# Changing a nanobody against an Hpt domain protein

The starting design is a 118-residue nanobody that sits on a mostly helical face of its target, an Hpt domain-containing protein from a Planctomycetaceae bacterium.

Target sequence: MSHERPSITPSMESSSRIINRQAALTRLGGSEQLFNDMVGFFREDAPQLSEAARQAVTDQDDAETRRTAHSLKGLAANIEASEVVRLAQQLEDLGRTGQLDEAPAVLHALNRAVADVMTACERSE

Starting nanobody: EVQLVESGGGLVQAGGSLRLSCAASGSTGESLFMRWYRQAPGKQRELVASIYDGGIALYVDSVKGRFTISRDNAENTLYLQMNSLKPEDTAVYYCWDLRPFGFLRSYWGQGTQVTVSS

Here is the predicted structure of the unmutated complex.
Amino acid sequence: MSHERPSITPSMESSSRIINRQAALTRLGGSEQLFNDMVGFFREDAPQLSEAARQAVTDQDDAETRRTAHSLKGLAANIEASEVVRLAQQLEDLGRTGQLDEAPAVLHALNRAVADVMTACERSE
Amino acid sequence: EVQLVESGGGLVQAGGSLRLSCAASGSTGESLFMRWYRQAPGKQRELVASIYDGGIALYVDSVKGRFTISRDNAENTLYLQMNSLKPEDTAVYYCWDLRPFGFLRSYWGQGTQVTVSS
């Protein structure tokens, strides 16, 4: 019962929860400059990758869905944007197994997660 | 240590083509993410194209349809095929690479000059 306290709480969702800056810095050897660069690269490329993924799902293209999801996952992992990583992994798996009927819901959630990262990037500037 | 060396730049007339190469040496890991940038005199360095380890390529609007980015993982080499070149493509072109060496690290090449004469 106490393990399921759902009220731990969205109010603690800060830009640091959307991007795990400390974990990202560890992966990047402590480099603040590289972290800032990777954040910028996410801002530059994530919209095109998201659109490519949307188009691939619309086209029922399994391989392209897998490839675009994989790329977005990698881009998000570099800045430890874990919700994007999780959802991109789900979309990649759906592409890998050909289950694109289930992809629109995952894609919708993924797009919101990407938007949250975009907003968090602006705040941490 | 990883070193990136660009080649293939030069002088070409408008409408011509060039193919740039960026060879990585000293690598112990596979590249996760590679880009071409360019810097014209008096301007800031700007993105030209990106390519991901899954093969997805992204371009800025000004080069879309004219330039093609590609990579050969076996040769650790990044390419930029530039067709229908315009004088405004004149710049020093740089490759950039992200790959593990212990932790993730980025590397820049020294650049190769492309000059497009009108």
């Amino acid at each position: 019962m106490s393990h399921e306290r759902p009220s731990i709480t969205p109010s603690m969702e800060s830009s640091s929860r959307i991007i795990n800056r400390q974990a990202a810095l560890t992966r990047l050897g402590g480099s603040e400059q590289l972290f800032n660069d990777m954040v910028g690269f996410f801002r530059e490329d994530a919209p095109q990758l998201s659109e490519a993924a949307r188009q691939a799902v619309t086209d029922q293209d399994d391989a392209e869905t897998r490839r675009t999801a994989h790329s977005l996952k990698g881009l998000a992992a570099n800045i430890e944007a874990s919700e994007v990583v999780r959802l991109a992994q789900q979309l990649e798996d759906l592409g890998r197994t050909g289950q694109l009927d289930e992809a629109p819901a995952v894609l919708h959630a993924l797009n919101r997660a990407v938007a949250d990262v975009m907003t968090a990037c602006e705040r941490s500037e | 240590e990883v070193q990136l060396v660009e080649s293939g730049g030069g002088l070409v007339q408008a409408g011509g083509s060039l193919r740039l190469s960026c060879a990585a040496s000293g690598s112990t890991g596979e590249s996760l993410f590679m880009r071409w940038y360019r810097q014209a005199p008096g301007k800031q360095r700007e993105l030209v194209a990106s390519i991901y380890d899954g093969g997805i390529a992204l371009y800025v609007d000004s080069v879309k349809g004219r330039f093609t980015i590609s990579r050969d993982n076996a040769e650790n080499t990044l390419y930029l095929q530039m067709n229908s070149l315009k004088p405004e493509d004149t710049a020093v072109y740089y490759c950039w690479d992200l790959r593990p060496f212990g932790f993730l690290r980025s590397y820049w090449g020294q650049g190769t000059q492309v000059t497009v004469s009108s």

Residues are numbered sequentially along each chain, without an antibody scheme. The nanobody's CDR1 covers the target's Met38 and Phe41, CDR2 stretches from target Asp45 to His70, and CDR3 reaches target Arg27 and Leu28.

All structures here are computed, and each effect reflects how a prediction model scores the interface, with nothing measured. Each candidate is compared with the incumbent, the best design so far.

## Phe33Ile and Asp53Asn

What happens when Phe33 in CDR1, resting on target Met38 and Phe41, becomes isoleucine, and Asp53 in CDR2, hydrogen-bonded to target His70, becomes asparagine?

The candidate ranks far worse. Ile33 only grazes target Leu75 and Asn78, Asn53 loses the bond, and nanobody Leu104 loses its backbone bond to target Arg27. The missing ring, the missing charge or both could be responsible.

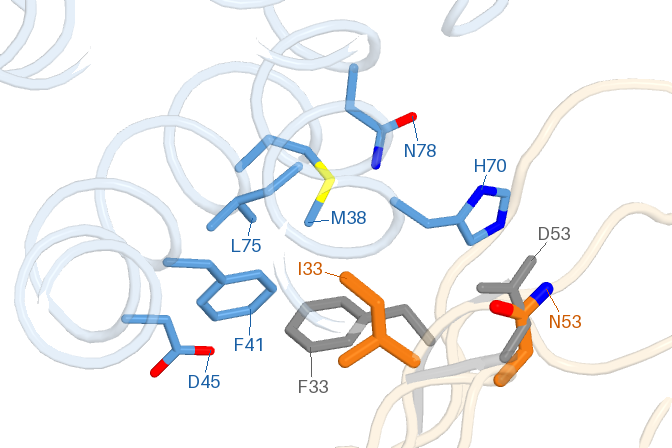
Phe33Ile and Asp53Asn near target Met38, Phe41 and His70, with old side chains gray, new ones orange and target residues blue. The close-ups each come from a single predicted structure, whose polar contacts are dashed; the text goes by what most predictions agree on, which may be fewer bonds.

## Leu104Val and Ser106Ile

In CDR3, Leu104 lies against target Arg27 and Leu28 and bonds to Arg27 through the backbone, while Ser106 brushes target Leu34. How do valine and isoleucine fare in their places?

They come out ahead in the prediction, and both enter the incumbent. Val104 makes only light contact, but Ile106 settles against target Leu34, Asp37 and Phe41. Elsewhere, nanobody Tyr59 gains a backbone hydrogen bond to target Gln48. Covering more nonpolar surface plausibly helps, though neither change is tested alone.

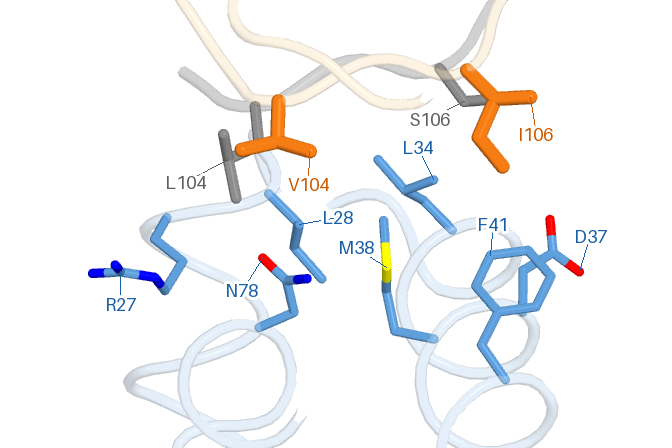
Leu104Val and Ser106Ile beside target Leu28, Leu34, Asp37 and Phe41.

## Gly54Asp

The backbone of Gly54 in CDR2 hydrogen-bonds to target Arg67. What does an aspartate do here?

It is inferior by the score. Asp54 forms a salt bridge with target Arg66 and leans on Arg67 and His70, but the backbone bond disappears. An exposed ion pair may not repay the cost of fitting a charged side chain into this spot.

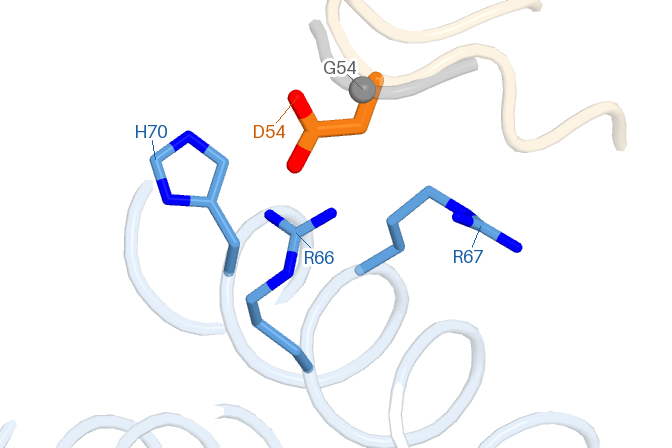
Gly54Asp with target Arg66, Arg67 and His70.

## Arg35Gln and Leu58Tyr

Arg35 in CDR1 lies on target Phe41 and forms salt bridges with Glu44 and Asp45, while Leu58 in CDR2 contacts target Asp45, Gln48 and Leu49. What follows from glutamine and tyrosine, respectively?

The pair is predicted to be very damaging, and the model cannot place the nanobody reliably. Glutamine lacks the charge that complements the acidic patch, and tyrosine may crowd the helix.

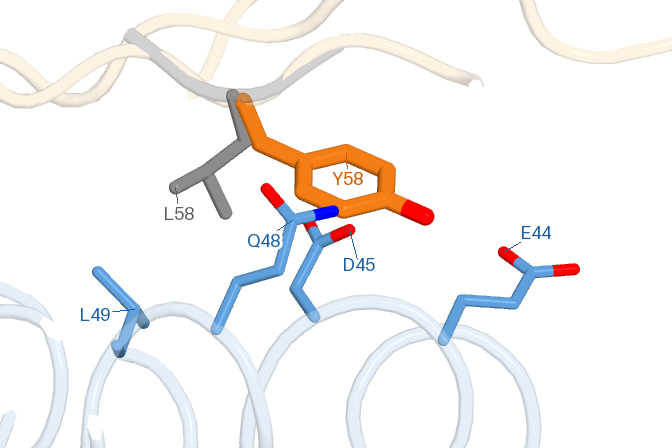
Leu58Tyr, overlaid on the earlier pose, near target Asp45, Gln48 and Leu49.

## Ile56Val

Ile56 in CDR2 rests against target Arg67 and Thr68. Does removing one methyl group matter?

Valine is superior by the score and is carried forward. It touches the same residues, so the contacts do not explain the gain.

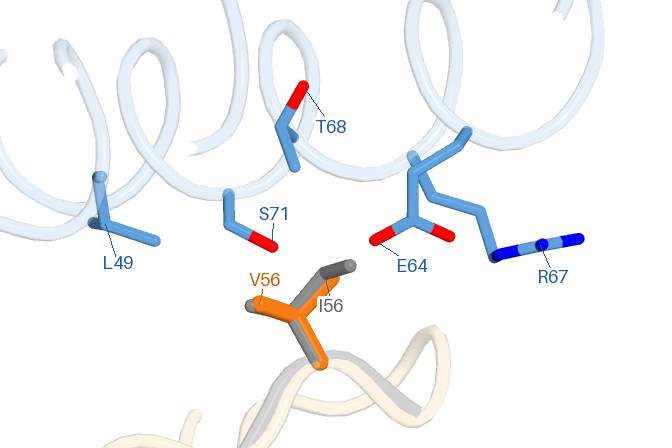
Ile56Val beside target Arg67 and Thr68.

## Tyr52Phe and Leu58Ser

Tyr52 in CDR2 hydrogen-bonds to target Asp45 and nestles against it, Leu49 and Ser71. What if it becomes phenylalanine while Leu58, on target Asp45, Gln48 and Leu49, becomes serine?

This candidate falls far behind in the prediction. Phe52 keeps the packing but has no hydroxyl for the bond. Ser58 makes its own bond to Asp45 yet no longer reaches Leu49. That new bond apparently cannot make up for the losses.

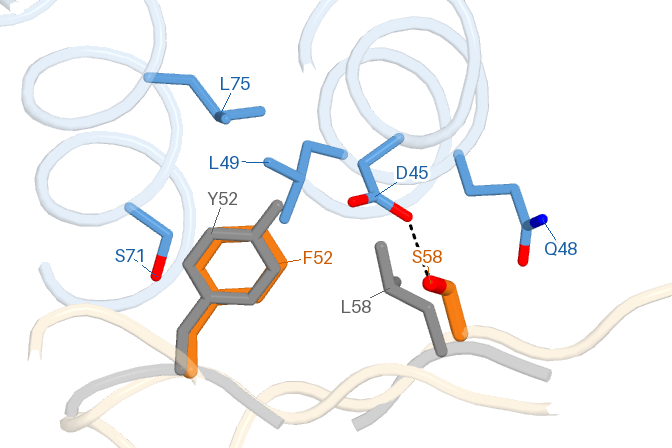
Tyr52Phe and Leu58Ser with target Asp45, Gln48, Leu49 and Ser71.

## Leu58Ile

How does isoleucine compare with the nanobody's Leu58 against target Asp45, Gln48 and Leu49?

It is predicted to be tolerated, ranking about level, and the incumbent keeps leucine. Ile58 reaches the same residues, suggesting that size and nonpolar character count for more here than branching.

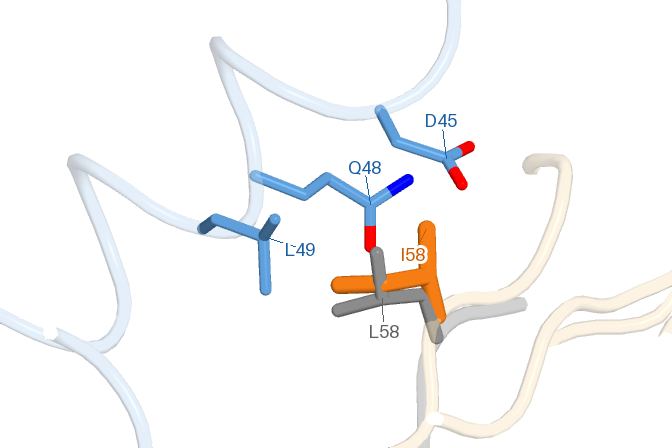
Leu58Ile against target Asp45, Gln48 and Leu49.

## Tyr52Glu

What is the effect of glutamate in place of the nanobody's Tyr52, which bonds to target Asp45 and contacts Leu49 and Ser71?

The candidate is far inferior by the score, with no dependable binding pose predicted. Glutamate probably repels Asp45, and it offers no ring to cover Leu49.

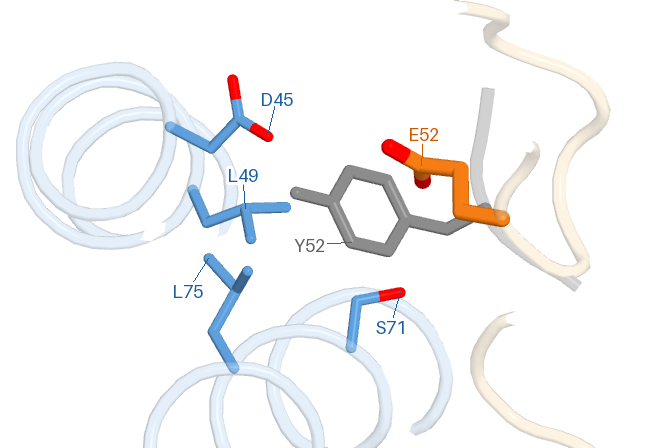
Tyr52Glu near target Asp45, Leu49 and Ser71.

## Tyr52Asp and Ile106Gly

Suppose the nanobody's Tyr52, partner of target Asp45, becomes aspartate, and its Ile106, on target Leu34, Asp37 and Phe41, becomes glycine. Where does that rank?

It ranks far worse, and its placement is uncertain. Aspartate likely suffers the same repulsion as glutamate, while glycine removes a nonpolar side chain altogether. Their separate costs are unknown.

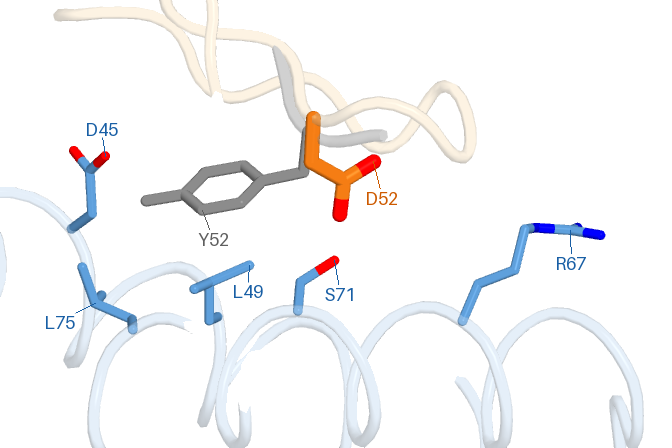
Tyr52Asp, superimposed on the earlier pose, near target Asp45, Leu49 and Ser71.

## Leu58Arg and Leu98Arg

Leu58 in CDR2 meets target Asp45, Gln48 and Leu49, and Leu98 in CDR3 meets target Met38. How does arginine do at both?

The prediction puts it well behind the incumbent and settles on no trustworthy pose. Even with acidic target residues nearby, long charged side chains may be poor substitutes where leucine covers nonpolar surface.

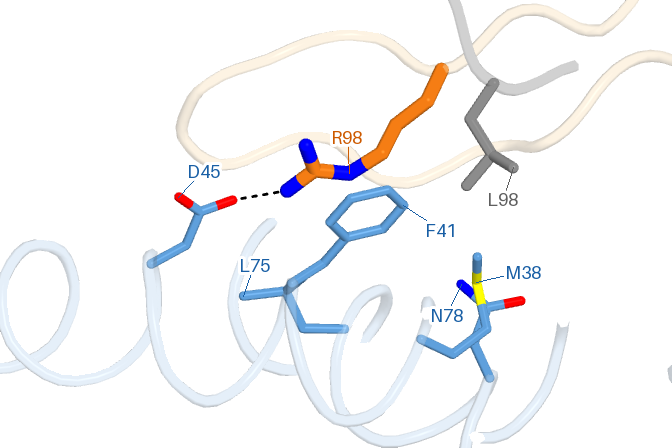
Leu98Arg near target Met38, Phe41 and Asp45.

## Gly54Glu and Leu58Tyr

The nanobody's Gly54 now just skims target Arg67, and its Leu58 still lies on target Asp45, Gln48 and Leu49. What comes of glutamate at 54 with tyrosine at 58?

Together they are predicted to be strongly damaging. Glu54 gains a salt bridge to target Arg66 and a backbone bond to Arg67. Tyr58, however, retains only Gln48, and neighbouring Tyr59 loses its backbone bond to that residue. The ring may be displacing this stretch of CDR2, although glutamate could share the blame.

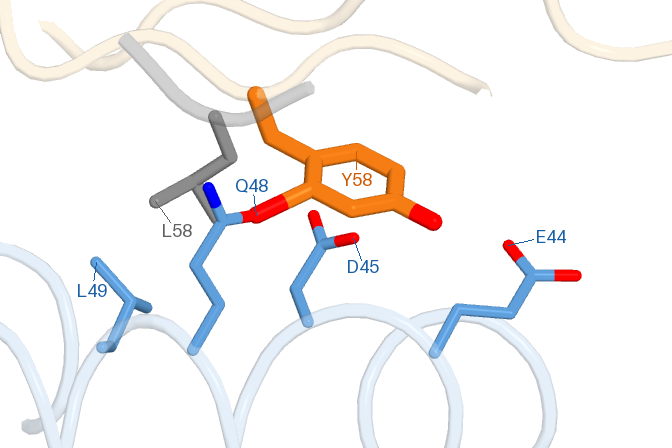
Leu58Tyr beside target Asp45, Gln48 and Leu49.

## Tyr52Trp and Gly54Arg

What happens in CDR2 when tryptophan replaces Tyr52, bonded to target Asp45, and arginine replaces Gly54, at the edge of target Arg67?

The candidate comes out behind. Trp52 preserves the bond and packing and also reaches target Leu75, which nanobody Phe33 stops touching. Arg54 lies against target Arg67 and His70. Crowding by the larger ring or repulsion between arginines could outweigh the added contact.

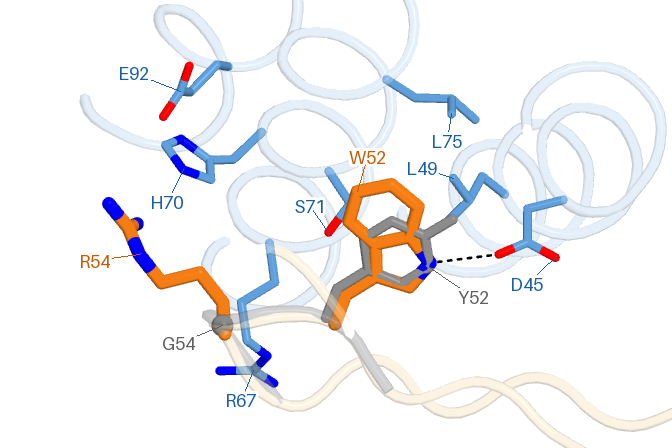
Tyr52Trp and Gly54Arg with target Asp45, Arg67, His70 and Leu75.

## Leu32Gln and Gly54Ser

Leu32 in CDR1 makes faint contact with target Asn78, as Gly54 in CDR2 does with target Arg67. How do glutamine and serine compare?

The pair is predicted to be advantageous, and this candidate becomes the incumbent. Gln32 hydrogen-bonds to target Asn78 and the backbone of Gly74. Ser54 rests on target Arg67 and bonds to Ser71. In CDR3, Val104 now sits more firmly on target Leu28 and Leu34. Neutral polar groups seem to suit this helix, though the credit cannot be divided.

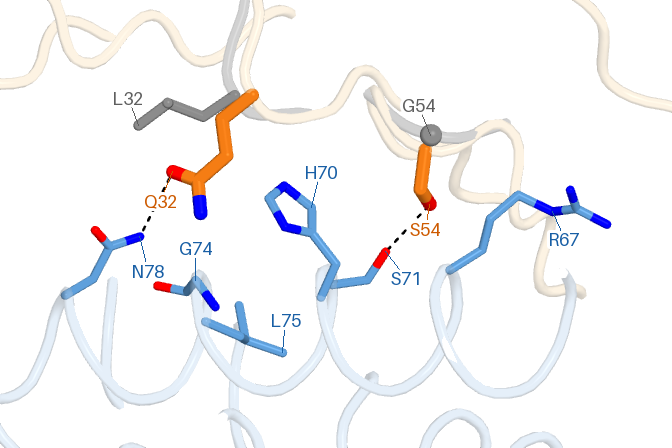
Leu32Gln and Gly54Ser with target Arg67, Ser71, Gly74 and Asn78.

## Leu58Tyr and Val104Met

What if the nanobody's Leu58, on target Asp45, Gln48 and Leu49, becomes tyrosine while its Val104, on target Leu28, Leu34 and Met38, becomes methionine?

By the score, the result is much inferior. Tyr58 loses Asp45, and Met104 keeps only Leu28. Nanobody Ser50 and Tyr59 also lose their hydrogen bonds to target Asp45 and Gln48. Every candidate with Tyr58 drops sharply, which suggests a poor fit, but each carries a second change.

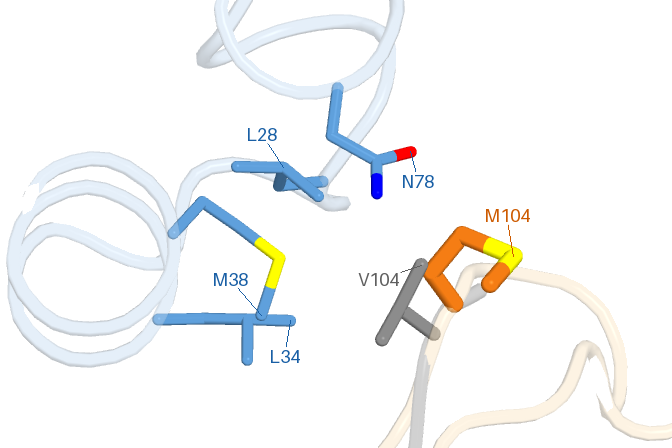
Val104Met near target Leu28, Leu34 and Met38.

## Val56Thr and Leu98Val

The nanobody's Val56 touches target Arg67 and Thr68, and its Leu98 touches target Met38 and Phe41. What do threonine and valine, respectively, bring?

They rank much worse. Thr56 trades its contacts for target Leu49, and Val98 has no consistent contact with the target. Valine is probably too short at 98, and a hydroxyl may be unwelcome at 56.

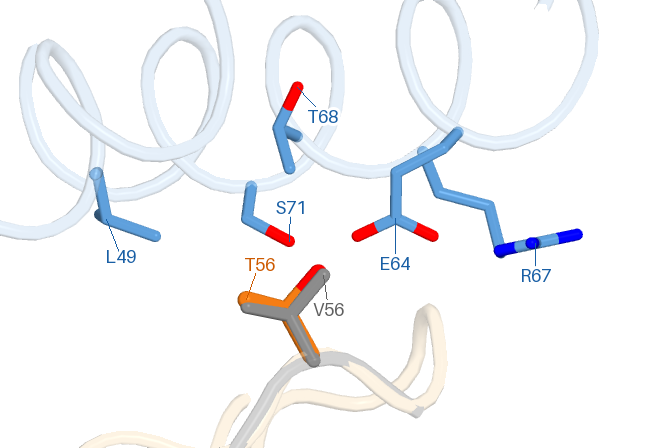
Val56Thr among target Leu49, Arg67 and Thr68.

## Tyr52Lys and Ser54Glu

In CDR2, Tyr52 bonds to target Asp45 and Ser54 to target Ser71. How does the candidate fare with lysine at 52 and glutamate at 54?

It lands far behind, without a convincing predicted pose. Lysine could in principle pair with Asp45, but it lacks the ring's broad packing surface. Glutamate also replaces a small neutral residue where no charged one has appeared in an improved candidate.

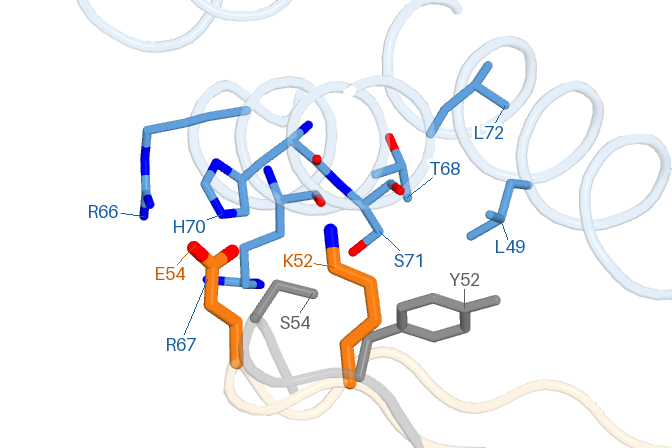
Tyr52Lys and Ser54Glu, laid onto the earlier pose, near target Leu49, Arg67 and Ser71.

## The final design

The best design overall carries Leu32Gln, Gly54Ser, Ile56Val, Leu104Val and Ser106Ile. It ranks far better than the start, and its interface is predicted with confidence.

Final nanobody: EVQLVESGGGLVQAGGSLRLSCAASGSTGESQFMRWYRQAPGKQRELVASIYDSGVALYVDSVKGRFTISRDNAENTLYLQMNSLKPEDTAVYYCWDLRPFGFVRIYWGQGTQVTVSS

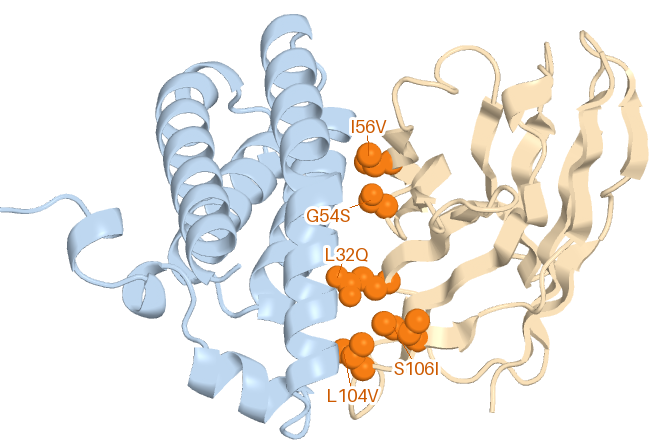
The final complex, with the target pale blue, the nanobody pale orange and side chains that differ from the start as orange spheres.

## What this target wants from a binder

The predictions favor nonpolar cover over target Leu28, Leu34, Met38, Phe41 and Leu75, supplied by nanobody Phe33, Trp96, Leu98, Phe103, Val104 and Ile106. Around target Glu44 and Asp45, they favor keeping the positive charge of nanobody Arg35 and the hydroxyls of Ser50 and Tyr52, whose ring also covers target Leu49.

Elsewhere on the nanobody, they favor leucine or isoleucine at 58, valine at 56, and neutral hydrogen-bonding residues at 32 and 54, which face target Asn78 and Ser71.

The clearest things to avoid are acids at nanobody positions 52 and 54, each predicted to hurt as a single change. Evidence from paired changes also weighs against positive charge at those positions, tyrosine, serine or arginine at 58, and shortening or charging Leu98.